Client: The target is acyl-CoA thioester hydrolase from Gammaproteobacteria: MSAKYFSEQFNPRFNDTDALGHINNTMVPVWFEGARDPVFRWFSPELDTTDWRLILAKIDVSFIDQMYYGKPMEVRTYIGRIGGSSFDVYQELWQNNKCCASGTAVMVHYNYQQQKSVKIPEEVLIQMNQYLHNLKSD

The starting minibinder is: GKEYTKTVKVPISKDDYVKMSESEIFSIFRKVAENVVKEFKEINGDDDPYSQVGMSFIIEYDGDEGVLSFNIKVTQ

Consultant: All structures and binding effects here are computed predictions, not measurements.

Client: Is complex formation favoured or disfavoured by the binder mutations K31E, E34A and I59V?

Consultant: Strongly favoured, by prediction, so all three carry forward. The binder, previously without a reliable placement, now has strand residue V59 touching target I59 and hydrogen-bonding to it backbone to backbone. Helix residues E31 and A34 make no steady target contact. No single mutation can take the credit.

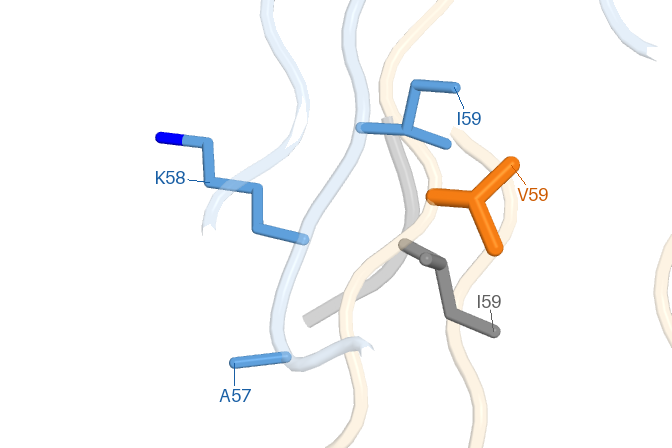
I59V beside target A57, K58 and I59, with the old side chain gray, the new one orange and target residues blue. These views use one predicted model apiece and draw its polar contacts as dashes; a bond that most other predictions lack is treated as absent in the text.

Client: Does F29Y help or hurt?

Consultant: It hurts predicted binding badly. In the binder's second helix, F29 rests against target T26 and P29. Tyrosine keeps only T26, and binder F26 loses target V30. The added hydroxyl may suit this largely nonpolar patch poorly.

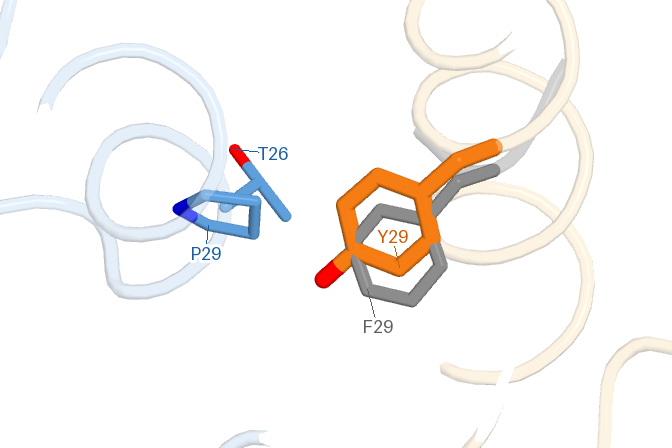
F29Y beside target T26 and P29.

Client: Do D15K, S27D and V59I strengthen binding?

Consultant: No, modelled binding gets far weaker, with no dependable placement. Beforehand, binder D15 hydrogen-bonds to target Q115, V59 pairs with target I59, and S27 has no steady partner. This trial cannot separate their effects.

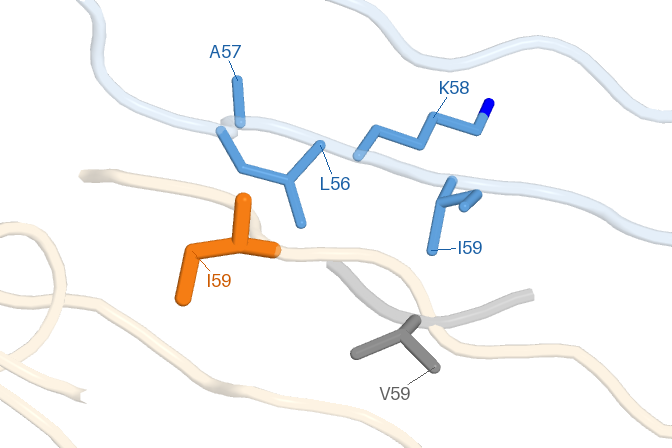
V59I, laid onto the earlier design's pose, near target L56 through I59.

Client: Is it true that D15E would leave binding unaffected?

Consultant: Yes, essentially unaffected in the prediction. This first-helix position loses its hydrogen bond to target Q115, suggesting the bond is dispensable. D15 stays.

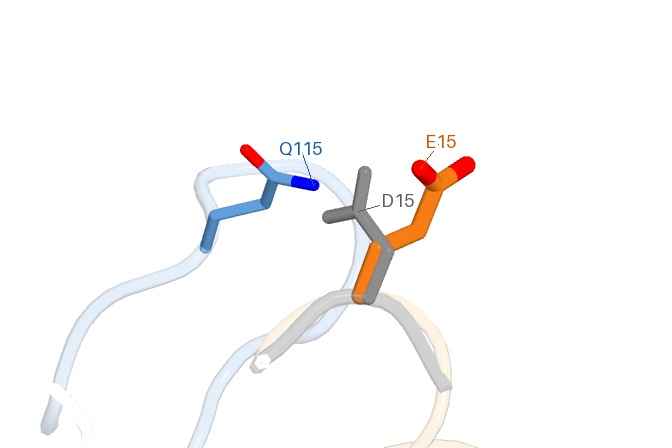
D15E near target Q115.

Client: Is complex formation favoured or disfavoured by E60K?

Consultant: Heavily disfavoured, as computed. Binder strand residue E60 lies against target K58, whereas lysine only grazes target A57. Binder V18 also loses packing with target I55 and Y110, and V59 with target I59. Repulsion between the lysines is a plausible cause.

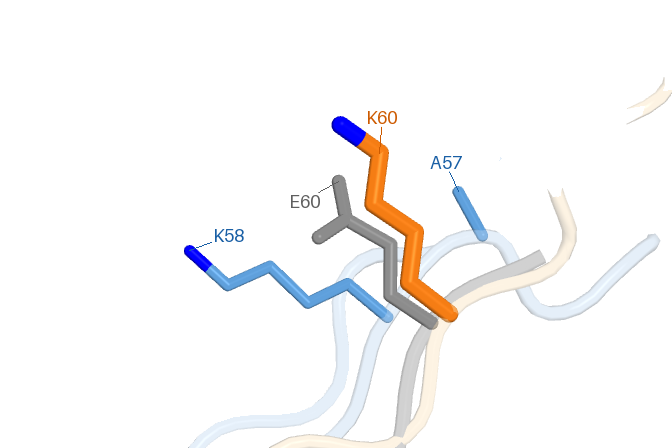
E60K beside target A57 and K58.

Client: Do K14V, D15F and F29D help or hurt?

Consultant: They are predicted to hurt greatly, leaving the binder's position uncertain. Originally, K14 brushes target Y110 and Q115, D15 bonds to Q115, and F29 covers target T26 and P29. A charge on that last patch could be costly, but the mutations are not isolated.

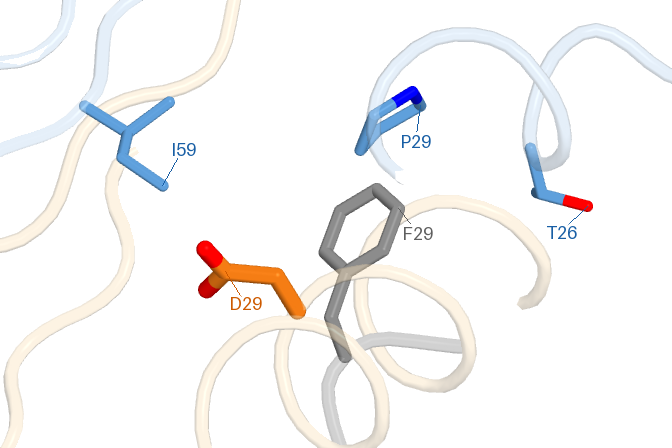
F29D with target T26, P29 and I59.

Client: Do D15E, E22Q and Y50G strengthen binding?

Consultant: No, expected binding gets weaker. E22Q, in the second helix, removes a like charge near target E33 but trades a salt bridge with target R36 for a hydrogen bond. In the binder's loop, Y50 has no steady contact, G50 skims target D18 and L20, and Q52 gains target H22. D15E again loses target Q115 but is neutral alone, so suspicion falls on the other two.

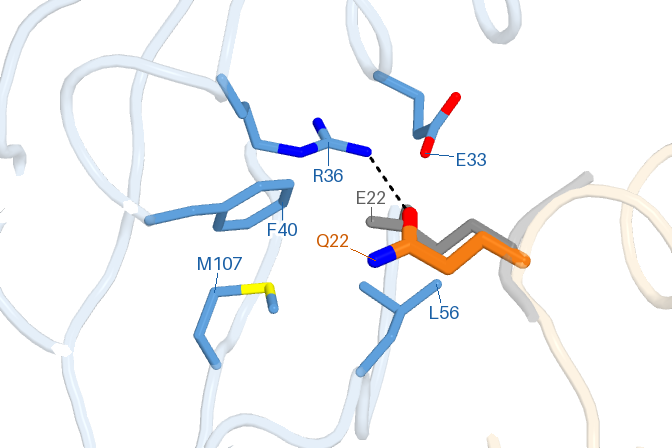
E22Q among target E33, R36, F40, L56 and M107.

Client: Would S56R leave binding unaffected?

Consultant: No, predicted binding rises, and S56R joins the best design so far. On the binder's strand, arginine keeps serine's contact with target S62 and adds a salt bridge to target D60, the likely benefit. Binder K14 and V18 gain contacts with target Y110 and Y112 respectively, though V59 loses its packing on target I59.

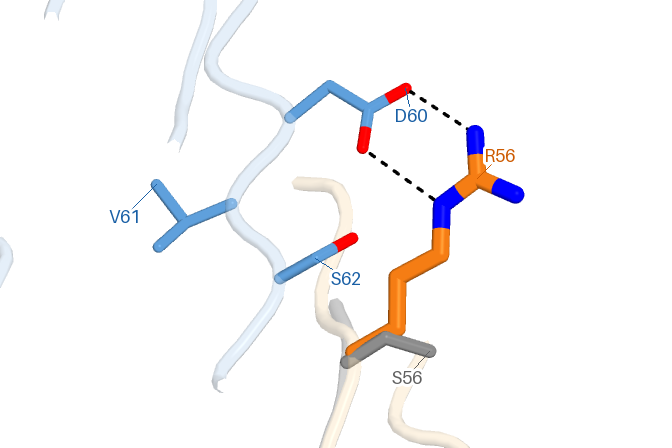
S56R beside target D60, V61 and S62.

Client: Is complex formation favoured or disfavoured by Q52L?

Consultant: Neither, as modelled, so Q52 stays. This loop glutamine hydrogen-bonds to target D18 and H22 and touches target Q66. Leucine keeps only Q66, so those bonds seem to add little.

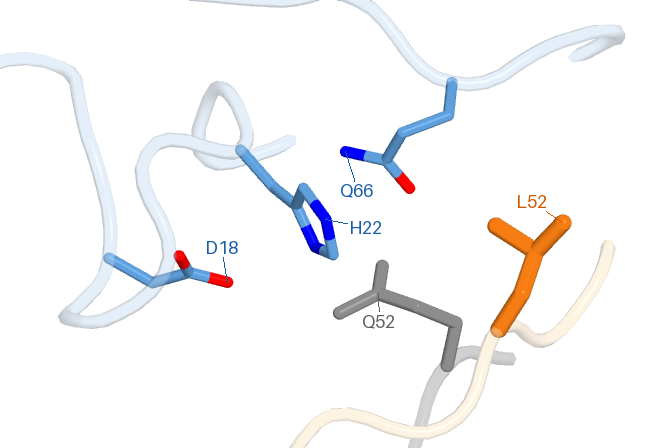
Q52L near target D18, H22 and Q66.

Client: Does R56Y help or hurt?

Consultant: It hurts computed binding severely. Tyrosine lies across target D60, V61 and S62 but cannot form the salt bridge. Binder K14 loses target Y110 and I58 loses target D60, although V59 regains its packing. Bulk apparently cannot replace the positive charge.

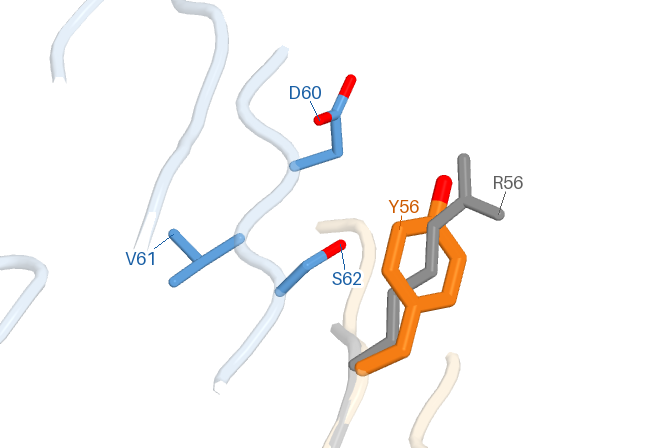
R56Y beside target D60, V61 and S62.

Client: Do K41R, R56S and I58K strengthen binding?

Consultant: No, predicted binding gets much weaker. Serine replaces the salt bridge to target D60 with a hydrogen bond, and I58K loses D60 while putting a positive charge against target K58. Both may contribute; binder position 41 has no steady contact either way. The binder shifts, gaining backbone bonds along its strand but losing helix contacts with target T26, Y110 and Q115.

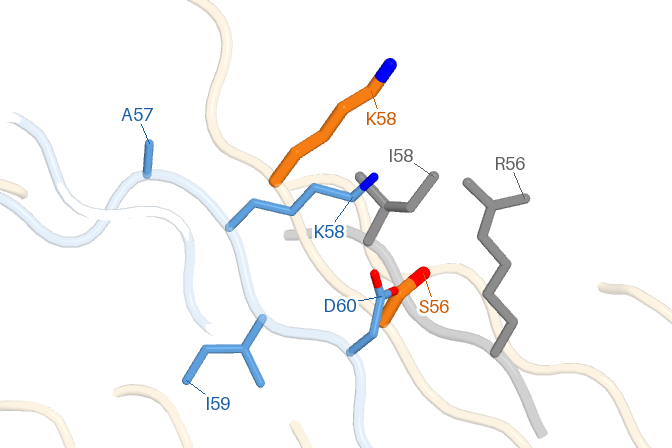
R56S and I58K near target A57 through D60, with the old binder laid onto the new pose.

Client: Is it true that G63A would leave binding unaffected?

Consultant: Yes, expected binding is about the same. Neither residue in this binder loop steadily touches the target, and G63 stays.

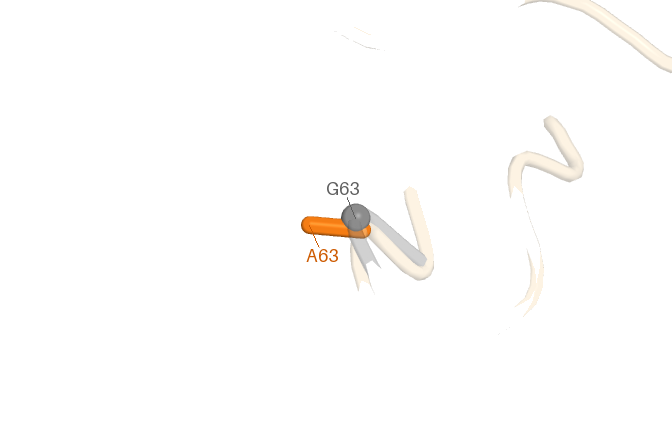
G63A, with no target residue close enough to draw.

Client: Is complex formation favoured or disfavoured by V59I alone?

Consultant: Favoured in the prediction, and it carries forward. Isoleucine keeps the backbone bond to target I59 and restores packing against it, probably through its extra carbon. This reverses I59V, showing that a mutation in a successful group need not be the best choice later.

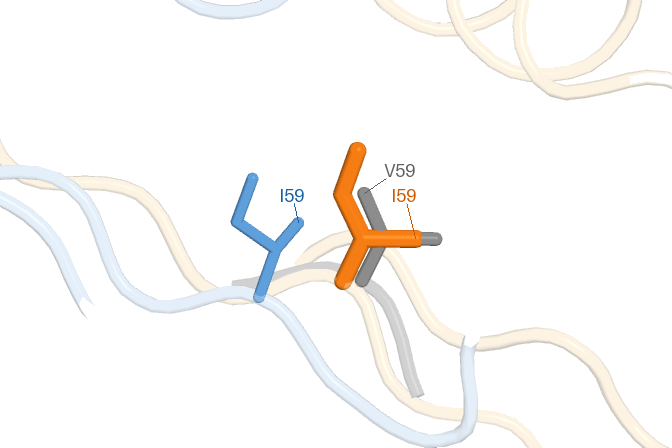
V59I beside target I59.

Client: Does Q52I help or hurt?

Consultant: It hurts modelled binding sharply. The residue leaves target Q66 for target N25 and F63, and the binder shifts. Despite new contacts elsewhere, binder F29 loses target T26 and P29, and Y50 loses target A19. Since leucine is tolerated, isoleucine's branching next to the backbone may be the trouble.

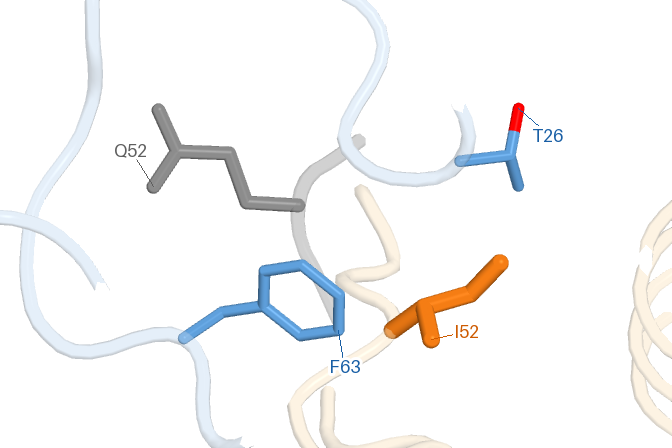
Q52I near target T26 and F63, with the old binder laid onto the new pose.

Client: Does R30E strengthen binding?

Consultant: No, computed binding stays about the same, and R30 remains. Either side chain reaches from the second helix to target T26, so charge seems unimportant here.

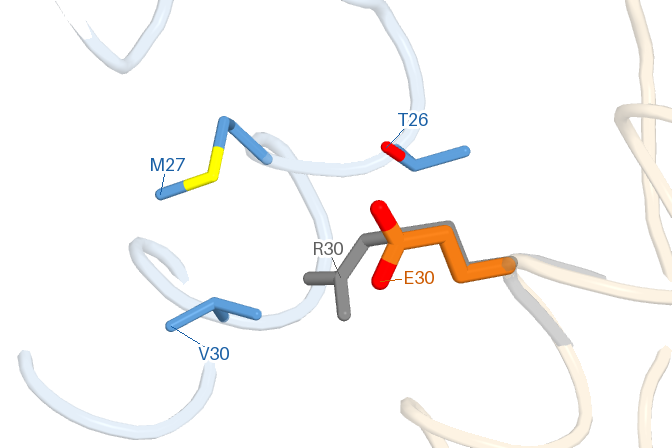
R30E near target T26, M27 and V30.

Client: Would F26Y leave binding unaffected?

Consultant: No, predicted binding rises, and F26Y enters the best design so far. In the second helix, phenylalanine touches target P29, V30 and E33, while tyrosine keeps just the first two. These contacts do not explain the gain.

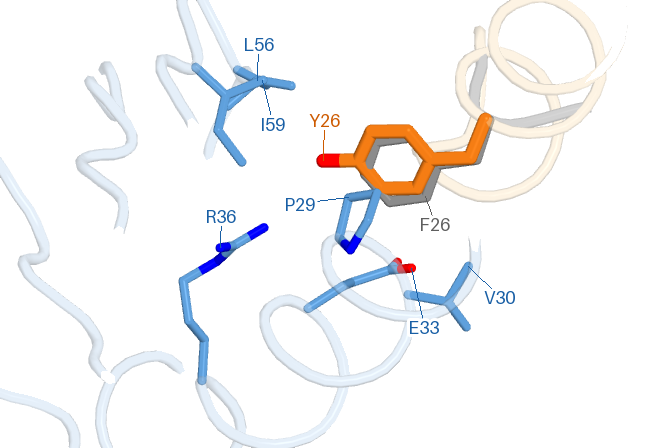
F26Y among target P29, V30, E33, R36, L56 and I59.

Client: Is complex formation favoured or disfavoured by Q52Y?

Consultant: Neither, by prediction, so Q52 stays. Tyrosine gives up glutamine's hydrogen bond and packing with target H22 and settles against target Q66, much as leucine does.

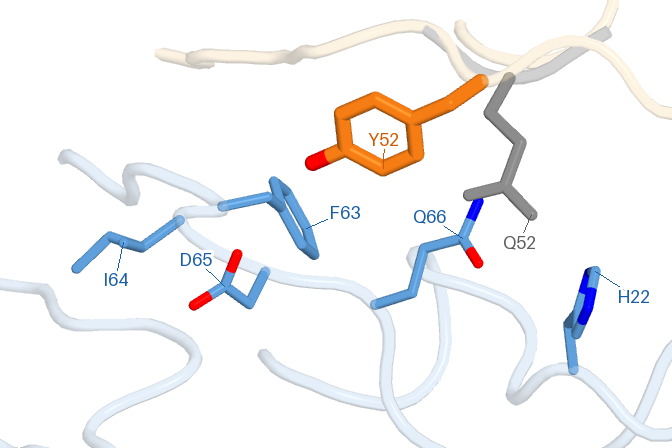
Q52Y near target H22 and F63 through Q66.

Client: Which design is best overall?

Consultant: The one carrying F26Y, K31E, E34A and S56R, predicted to bind far better than the start, with a confidently modelled interface: GKEYTKTVKVPISKDDYVKMSESEIYSIFREVAANVVKEFKEINGDDDPYSQVGMRFIIEYDGDEGVLSFNIKVTQ

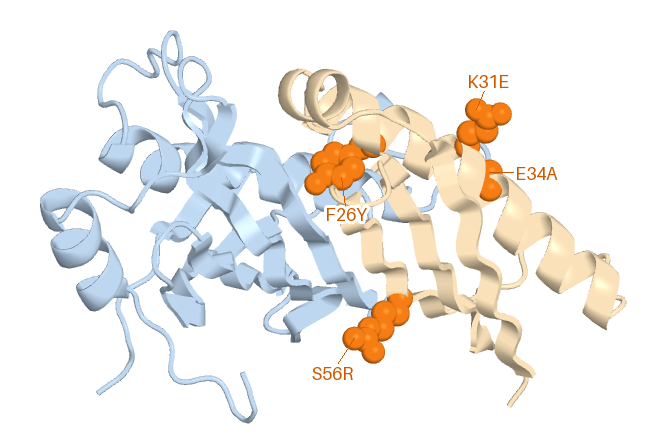
The final complex, with the target pale blue, the binder pale orange and side chains that differ from the start as orange spheres.

Client: What does this target want from a binder?

Consultant: The predictions favour a strand that pairs with the target's own: binder M55, F57, I59 and Y61 make backbone bonds to target F63, V61, I59 and A57 respectively. Along it, they prefer isoleucine at 59 and complementary charges, with binder R56 facing target D60 and binder E60 facing target K58.

On the binder's second helix, they favour tyrosine at 26 and phenylalanine at 29, covering target T26, P29 and V30. Binder E22 bridges to target R36, while Y17 and V18 sit against target I55, though no trial isolates those three.

The predictions argue against lysine facing target K58, tyrosine at binder 29 or 56, and isoleucine at 52. Binder positions 15, 30 and 63 tolerate the single mutations tried, and 52 accepts leucine or tyrosine.